# Reading a helical binding site on a bacterial isomerase

A lone arginine stands among the lysines, glutamates and isoleucines of a helical site on 5-carboxymethyl-2-hydroxymuconate Delta-isomerase from Pseudomonadota, the target of this 68-residue minibinder. All structures and binding effects here are computed, not measured in a laboratory.

Target sequence: MPHIIIEHSKNILEKKSLEIGREIQKIMARISEGNFDPDQCKIRCIAYQNYLVGLEKNNENFIHISIKILSGRDIAIRKKLAIATFEYVKNFYKSLKLSQKRCDISVDVIEVDREVYQKITFNS

Starting binder: GPLELDPDGRYSAPFLLEMLESATTEDEFNEAFNAILRYFDANAGDPEVEAQETRIWEEFFRVVERFQ

Folding the sequences together gives this model.
Amino acid sequence: MPHIIIEHSKNILEKKSLEIGREIQKIMARISEGNFDPDQCKIRCIAYQNYLVGLEKNNENFIHISIKILSGRDIAIRKKLAIATFEYVKNFYKSLKLSQKRCDISVDVIEVDREVYQKITFNS
Amino acid sequence: GPLELDPDGRYSAPFLLEMLESATTEDEFNEAFNAILRYFDANAGDPEVEAQETRIWEEFFRVVERFQ
Repeated sequence: MPHIIIEHSKNILEKKSLEIGREIQKIMARISEGNFDPDQCKIRCIAYQNYLVGLEKNNENFIHISIKILSGRDIAIRKKLAIATFEYVKNFYKSLKLSQKRCDISVDVIEVDREVYQKITFNS
Repeated sequence: GPLELDPDGRYSAPFLLEMLESATTEDEFNEAFNAILRYFDANAGDPEVEAQETRIWEEFFRVVERFQ
């Protein structure tokens, strides 16, 4: 089921956003001891052309990661996903050495109601 | 950074655990985590690594609280 959604201001992750998504997918599988099947994961990246950050002083940047999982997982696992994902993205961003602008980085783990979620796979 | 110094993920699990435990700055913690991710990638599929992954993650989550 998992959906990994990487949203960010333009011009900061361009060619590397899917690399981040792939690494998050690996982290999810490792932390869960395989309970999150990587083959069921969907990764997508959205670079926003139009956005505002805070009081908009200097064309600031943001990175926001949403991880959607089916409901019923223990809060301890959801916290671990959030923390490890956040630490990875923070490290990745620091490695780019983009020091001239503010960048706000945030991660959340969103439960999708298992009772109303629908999915099908064609041509598997 | 530490990924460049250990591109093949050759650090041992005991060394990675010590890197985590001894981290007193966010940069030291980040270096440890980057080395850990390299270790996992380089040793994917190794049965011995599976036993070490659980312990490494336990230490990671214990240490990360210092930097919250």

Each step edits the parent, the best binder so far, which stays the same unless a step says otherwise. Edits come in pairs, so neither alone can be credited or blamed.

## Step 1

Binder Phe33 rests against target Glu87 and Tyr88, and binder Phe61 against target Ile31, Lys80, Ile83 and Ala84. With p.Phe33Glu and p.Phe61Leu, is the complex more or less stable?

Prediction: Much less stable. No reliable binding arrangement emerges. Losing both rings probably strips the nonpolar center, while placing an acid near target Glu87.

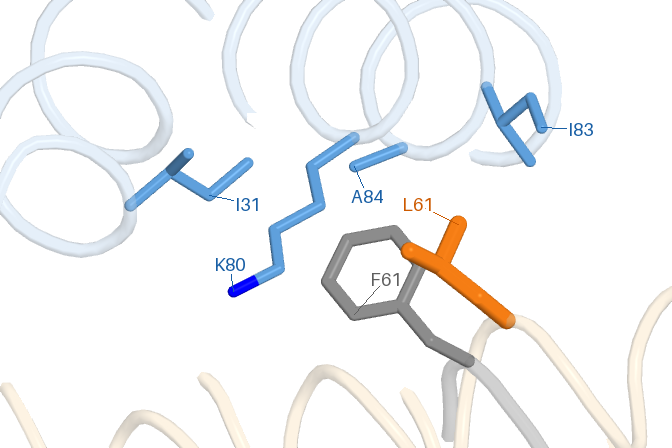
The p.Phe61Leu edit beside target Ile31, Lys80, Ile83 and Ala84, with the old side chain gray, the new one orange and target residues blue. Throughout, dashed lines are the polar contacts of just the one model drawn; the text follows the consensus of the predictions, so the two can differ.

## Step 2

Binder Thr24, in a loop, and Glu59, in helix 3, make no lasting target contact. How does binding shift with p.Thr24Glu and p.Glu59Thr?

Prediction: It probably does not shift. The replacements also stay clear of the target, which likely explains the indifference.

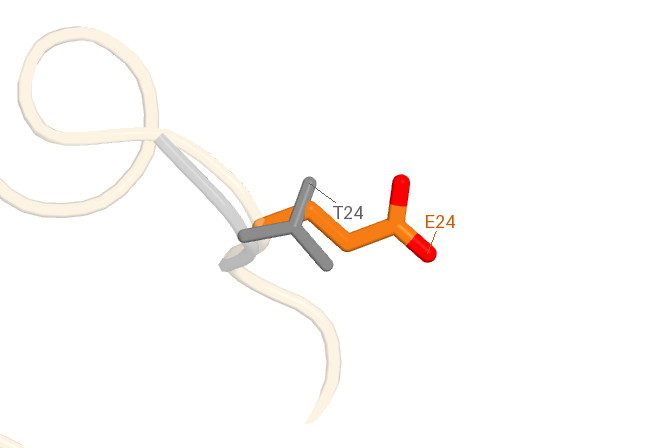
The p.Thr24Glu edit, with no target residue close enough to draw.

## Step 3

Binder Asp6 sits in a loop off the interface. Binder Asn30, in helix 2, lies against target Asn91 and hydrogen-bonds to it through side chain and backbone. How is binding affected by p.Asp6Leu and p.Asn30Gly?

Prediction: Positively, and this variant becomes the parent. Leu6 makes no steady contact, while Gly30 keeps the backbone bond. Binder Asn34 now leans on target Asn91, and binder Glu53 on target Arg30. Removing a side chain may let the helices settle closer.

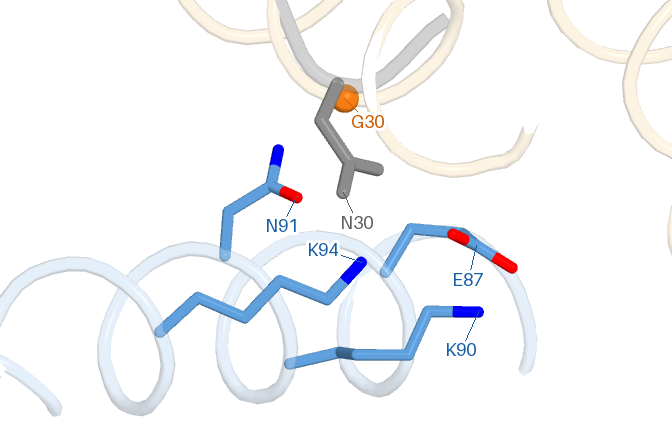
The p.Asn30Gly edit near target Glu87, Lys90, Asn91 and Lys94.

## Step 4

Binder Asn34 touches and hydrogen-bonds to target Asn91; binder Trp57, in helix 3, covers target Arg30 and Ile31. Is the p.Asn34Arg, p.Trp57Phe variant worth synthesizing for tighter binding?

Prediction: No, it probably binds worse. Arg34 retains a hydrogen bond and Phe57 the same neighbors, but close packing with target Asn91 and binder Gly30's backbone bond disappear. The long arginine may disturb that fit, and the smaller ring may cover less surface.

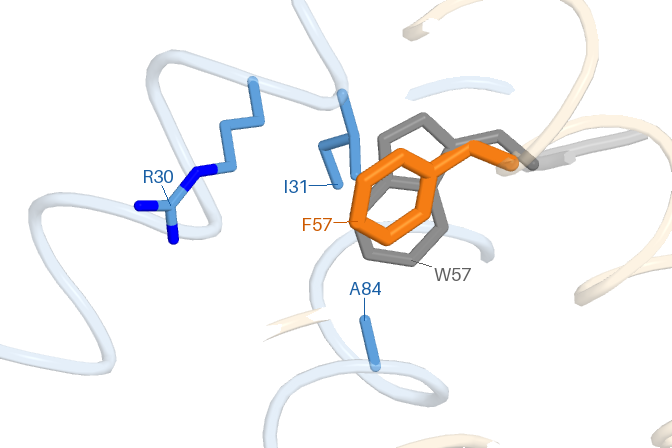
The p.Trp57Phe edit beside target Arg30, Ile31 and Ala84.

## Step 5

Binder Glu26 forms a salt bridge with target Lys90, and binder Glu53 lies along target Arg30. With p.Glu26Phe and p.Glu53Pro, does the binder hold on as well as before?

Prediction: No, far less well. Phe26 only grazes target Lys94, Pro53 loses contact, and binder Asn34 releases target Asn91. A new hydrogen bond from binder Thr54 to target Glu33 apparently cannot offset the lost charge pair and proline's likely strain on helix 3.

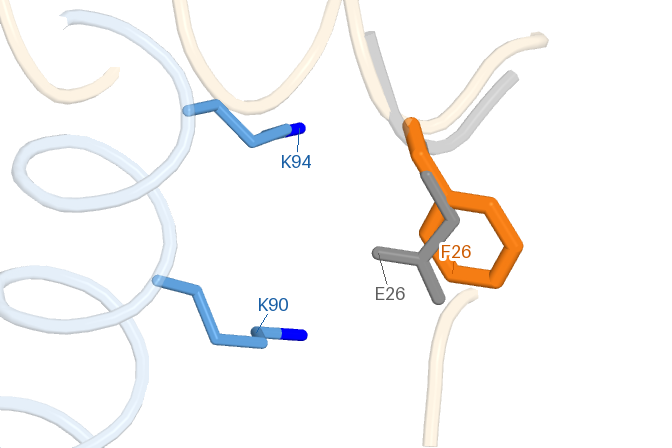
The p.Glu26Phe edit near target Lys90 and Lys94.

## Step 6

Binder Asn34 meets target Asn91, while binder Leu37 brushes target Glu23, Ile27 and Tyr88. Do p.Asn34Ser and p.Leu37Asn make the complex more or less stable?

Prediction: Less stable. Ser34 keeps the hydrogen bond without the packing, and Asn37 skims target Ile27 and Tyr88. Binder Glu26 gains a salt bridge to target Lys94, but a polar amide probably suits those greasy neighbors poorly.

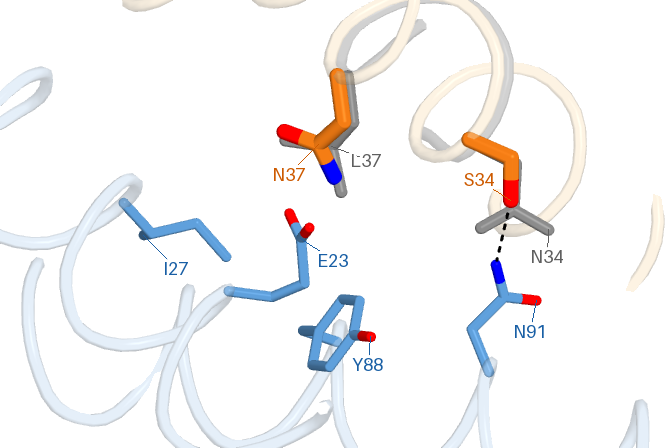
The p.Leu37Asn and p.Asn34Ser edits near target Glu23, Ile27, Tyr88 and Asn91.

## Step 7

Binder Gly30 bonds to target Asn91 through its backbone, and binder Val64, in helix 3, contacts target Ile83 and Glu87. How does binding shift with p.Gly30Phe and p.Val64Ala?

Prediction: It likely weakens. Phe30 spreads over target Lys90, Asn91 and Lys94 but forfeits the backbone bond, and Ala64 hardly reaches target Ile83. Binder Phe40 and Glu53 gain polar links to target Arg30, yet binder Asn34 loses its packing, suggesting the ring props helix 2 away.

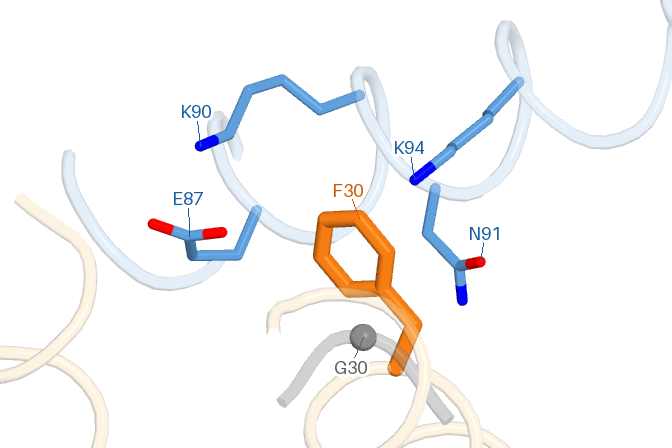
The p.Gly30Phe edit near target Glu87, Lys90, Asn91 and Lys94.

## Step 8

Binder Leu37 lightly touches target Glu23, Ile27 and Tyr88, and binder Thr54 just reaches target Glu33. How is binding affected by p.Leu37Met and p.Thr54Ile?

Prediction: Very negatively. Met37 settles against target Ile27 and Ile54 remains marginal, while binder Phe61 loses target Ala84 and binder Val64 loses target Glu87. Helix 3 may shift, though these contacts hardly explain so large a drop.

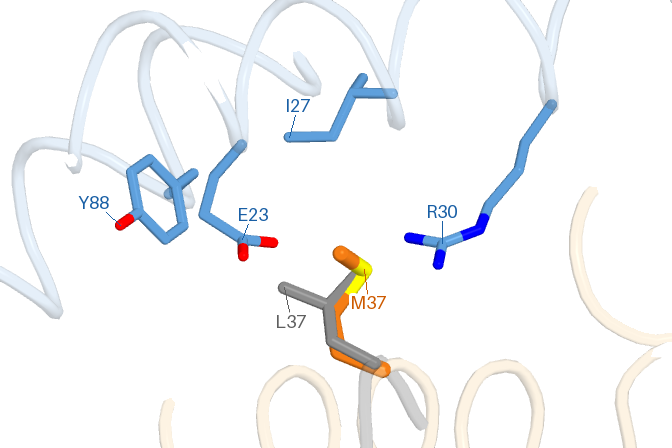
The p.Leu37Met edit near target Glu23, Ile27, Arg30 and Tyr88.

## Step 9

Binder Glu53 rests on target Arg30, and binder Val64 on target Ile83 and Glu87. Is the p.Glu53Tyr, p.Val64Arg variant worth making for tighter binding?

Prediction: Yes, likely worth it, and it becomes the parent. Tyr53 lies against target Arg30, plausibly offering its ring to the positive charge. Arg64 keeps valine's contacts and adds a salt bridge to target Glu87. Binder Trp57 gains a hydrogen bond to target Arg30's backbone and contact with target Ala84, which binder Phe61 gives up.

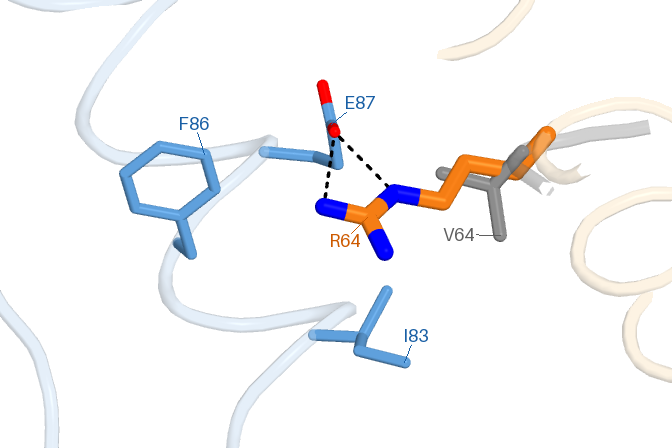
The p.Val64Arg edit beside target Ile83, Phe86 and Glu87.

## Step 10

Binder Phe33 covers target Glu87 and Tyr88; binder Arg64 touches target Ile83 and pairs with Glu87. With p.Phe33Leu and p.Arg64Ser, does the binder hold on as well?

Prediction: No, much less well. Leu33 keeps the same neighbors and binder Phe61 regains target Ala84, but Ser64 scarcely reaches target Ile83. The lost salt bridge and reduced bulk probably both matter.

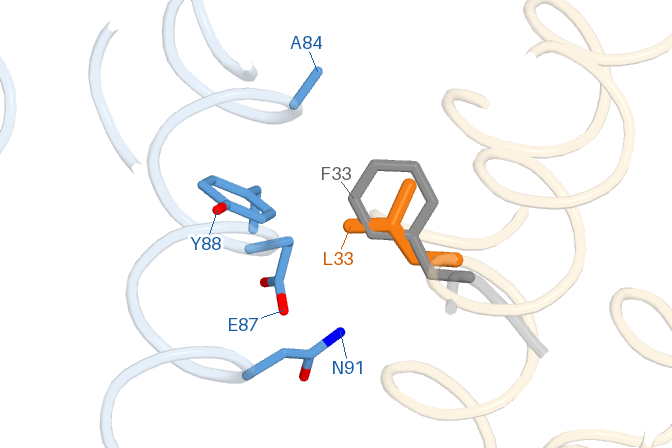
The p.Phe33Leu edit beside target Ala84, Glu87, Tyr88 and Asn91.

## Step 11

Binder Glu26 pairs with target Lys90, and binder Asn34 hydrogen-bonds to target Asn91. Do p.Glu26Ala and p.Asn34Gln leave the complex more or less stable?

Prediction: Far less stable. The binder cannot be placed with confidence. Alanine cannot form the salt bridge, and glutamine may be too long for asparagine's spot.

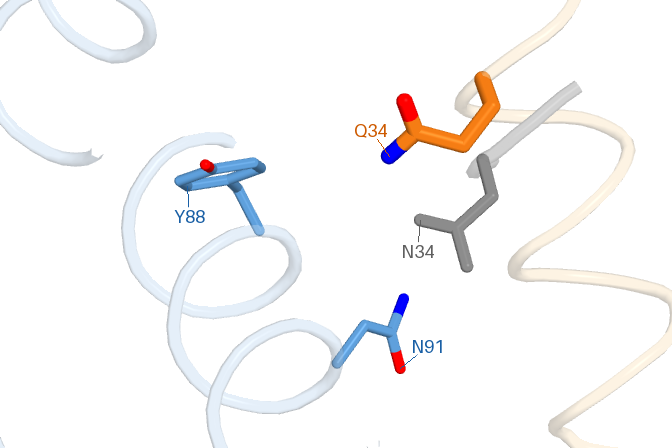
The p.Asn34Gln edit near target Tyr88 and Asn91.

## Step 12

Binder Asp41, in helix 2, forms salt bridges with target Lys26 and Arg30, close to the like-charged Glu23. Binder Tyr53 also meets target Arg30. How does binding shift with p.Asp41Ser and p.Tyr53Met?

Prediction: It likely weakens. Ser41 only grazes those charged residues, while Met53 stays on target Arg30 and binder Phe40 gains a backbone hydrogen bond there. Losing the salt bridges and the ring seems to outweigh any relief from repulsion.

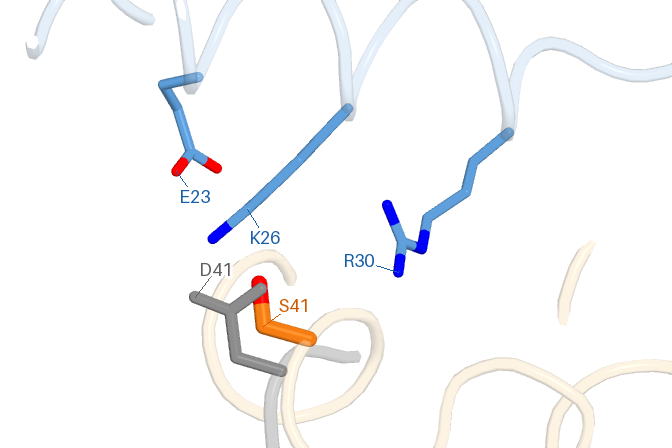
The p.Asp41Ser edit near target Glu23, Lys26 and Arg30.

## Step 13

Binder Phe15, in helix 1, and Ala51, in helix 3, have no steady target partners. How is binding affected by p.Phe15Tyr and p.Ala51Gly?

Prediction: It isn't, really. Both positions remain off the interface, and the fold apparently tolerates the pair.

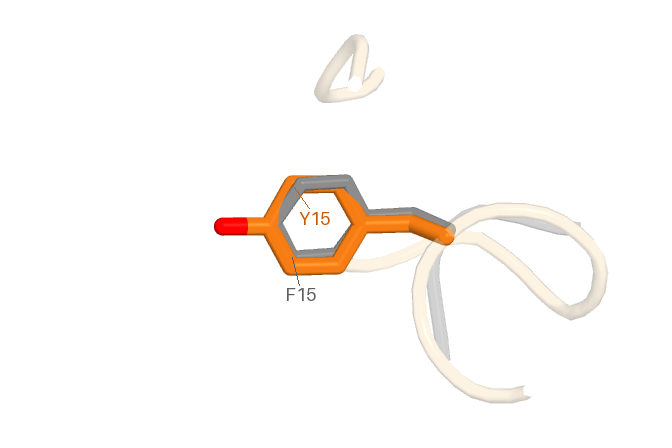
The p.Phe15Tyr edit, with no target residue near enough to show.

## Step 14

Binder Gly30 hydrogen-bonds to target Asn91, and binder Phe33 sits against target Glu87 and Tyr88. Is the p.Gly30Thr, p.Phe33His variant worth synthesizing?

Prediction: No, it probably binds far worse. The binder docks differently: Thr30 loses contact, while His33 hydrogen-bonds to target Asp37 and touches Asp39. A branched side chain and a more polar ring likely spoil the original fit.

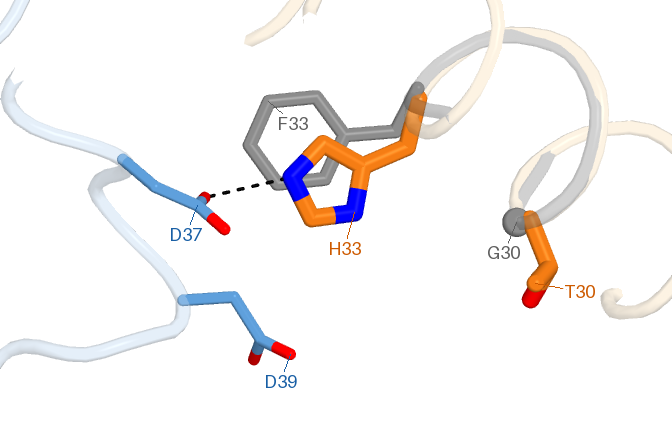
The p.Phe33His and p.Gly30Thr edits with target Asp37 and Asp39, the old binder laid onto the new pose.

## Step 15

Binder Glu26 bridges to target Lys90, and binder Phe40, in helix 2, leans on target Arg30. With p.Glu26Ile and p.Phe40Tyr, is the hold as good as before?

Prediction: No, it is far poorer. No dependable complex emerges. Every variant so far lacking the acid at binder position 26 fares badly, which points to the salt bridge, though the added hydroxyl may also hurt.

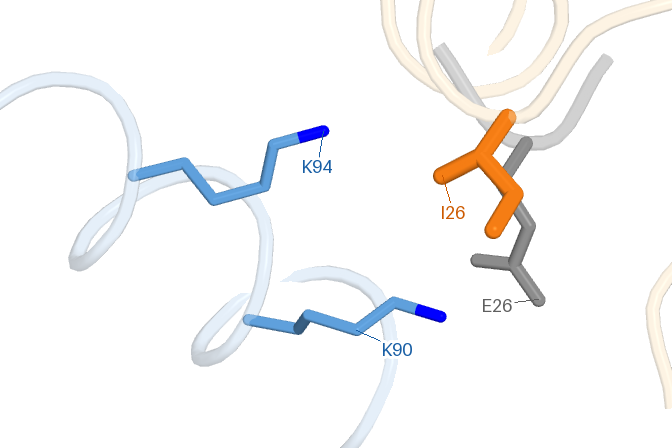
The p.Glu26Ile edit near target Lys90 and Lys94.

## Step 16

Binder Gly30 bonds to target Asn91. Binder Trp57 spans target Ile27, Arg30, Ile31 and Ala84 and hydrogen-bonds to Arg30's backbone. With p.Gly30Ala and p.Trp57Thr, is the complex more or less stable?

Prediction: Much less stable. Ala30 preserves the backbone bond, but Thr57 merely brushes target Ile31, and binder Leu37 slips off target Ile27. The space tryptophan leaves empty is the likelier cause.

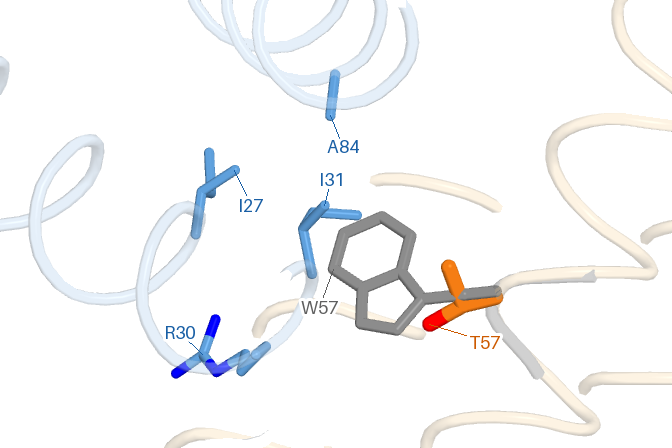
The p.Trp57Thr edit beside target Ile27, Arg30, Ile31 and Ala84.

## Step 17

Binder Asp41 pairs with target Lys26 and Arg30, and binder Phe61 contacts target Lys80 and Ile83. How does binding shift with p.Asp41Lys and p.Phe61Met?

Prediction: It likely weakens sharply. Met61 keeps the same partners. Lys41 pairs with target Glu23 but faces Lys26, and binder Trp57 loses its hold on target Arg30. Charge reversal probably unsettles this mostly positive patch.

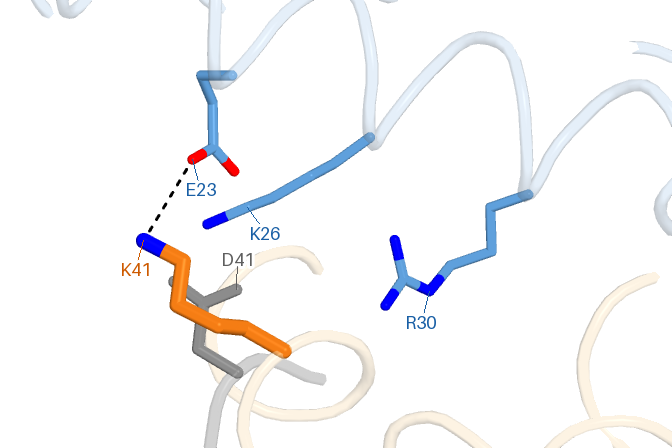
The p.Asp41Lys edit near target Glu23, Lys26 and Arg30.

## Step 18

Binder Phe33 lies on target Glu87 and Tyr88, and binder Phe61 on target Lys80 and Ile83. How is binding affected by p.Phe33Leu and p.Phe61Tyr?

Prediction: Negatively. Both replacements keep their neighbors, and Tyr61 adds a hydrogen bond to target Lys80's backbone, but binder Trp57 no longer packs against target Arg30. Leucine may underfill its space, or the hydroxyl may nudge helix 3.

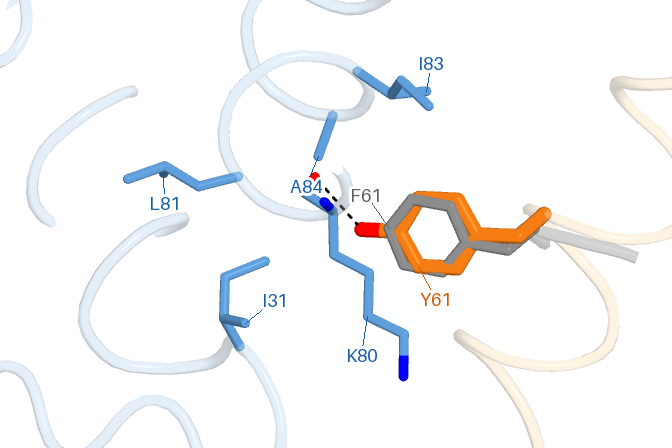
The p.Phe61Tyr edit beside target Ile31, Lys80, Leu81, Ile83 and Ala84.

## Step 19

Binder Asn34 hydrogen-bonds to target Asn91, and binder Phe40 rests against target Arg30. Is the p.Asn34Val, p.Phe40Leu variant worth making?

Prediction: No, it probably binds much worse. Both still touch their partners, but valine's side chain cannot hydrogen-bond. Binder Gly30 and Trp57 also lose their hydrogen bonds, and binder Leu37 leaves target Ile27, suggesting a general loosening.

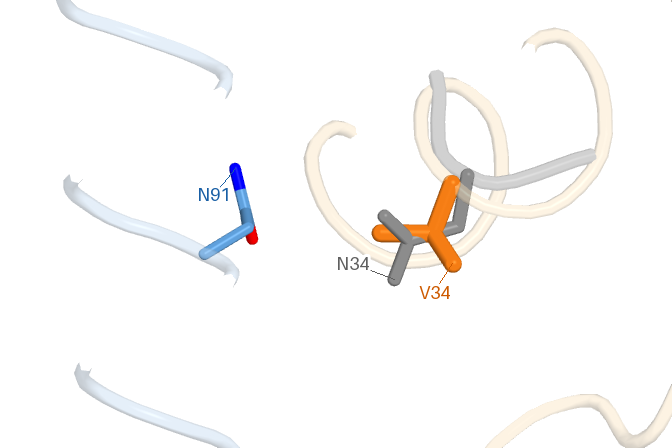
The p.Asn34Val edit beside target Asn91.

## What does this target want from a binder?

The best design comes from step 9 and carries p.Asp6Leu, p.Asn30Gly, p.Glu53Tyr and p.Val64Arg. It is predicted to bind far better than the starting binder, with a confidently modelled interface.

Final binder: GPLELLPDGRYSAPFLLEMLESATTEDEFGEAFNAILRYFDANAGDPEVEAQYTRIWEEFFRVRERFQ

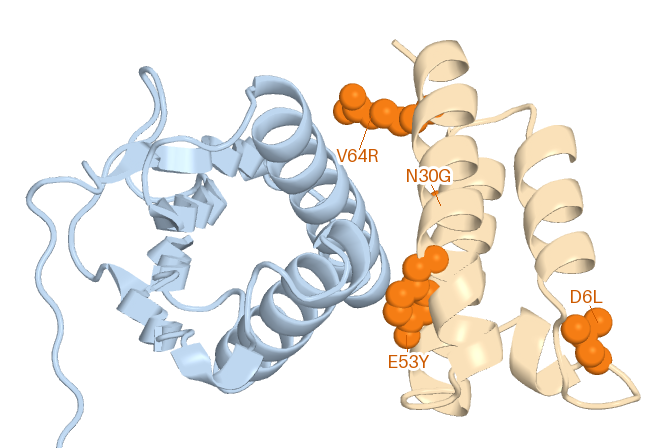
The final complex, with the target pale blue, the binder pale orange and side chains that differ from the start as orange spheres.

The predictions favor an aromatic center on binder helices 2 and 3. Trp57 covers target Ile27, Arg30, Ile31 and Ala84, with Leu37 alongside on Ile27. Binder Phe33 meets target Glu87 and Tyr88, binder Phe61 meets target Lys80 and Ile83, and binder Phe40 and Tyr53 flank target Arg30. Binder Phe29 and Phe60, both against target Glu87, are untested.

Around that center, they favor matched charges: binder Glu26 for target Lys90, the untested binder Asp27 for target Lys94, binder Asp41 for target Lys26 and Arg30, and binder Arg64 for target Glu87. Target Asn91 appears best served by glycine at binder position 30 and asparagine at 34.

Within the limits of paired edits, the predictions argue against shrinking the aromatic residues, removing or reversing the paired charges, crowding binder position 30, or putting proline in helix 3.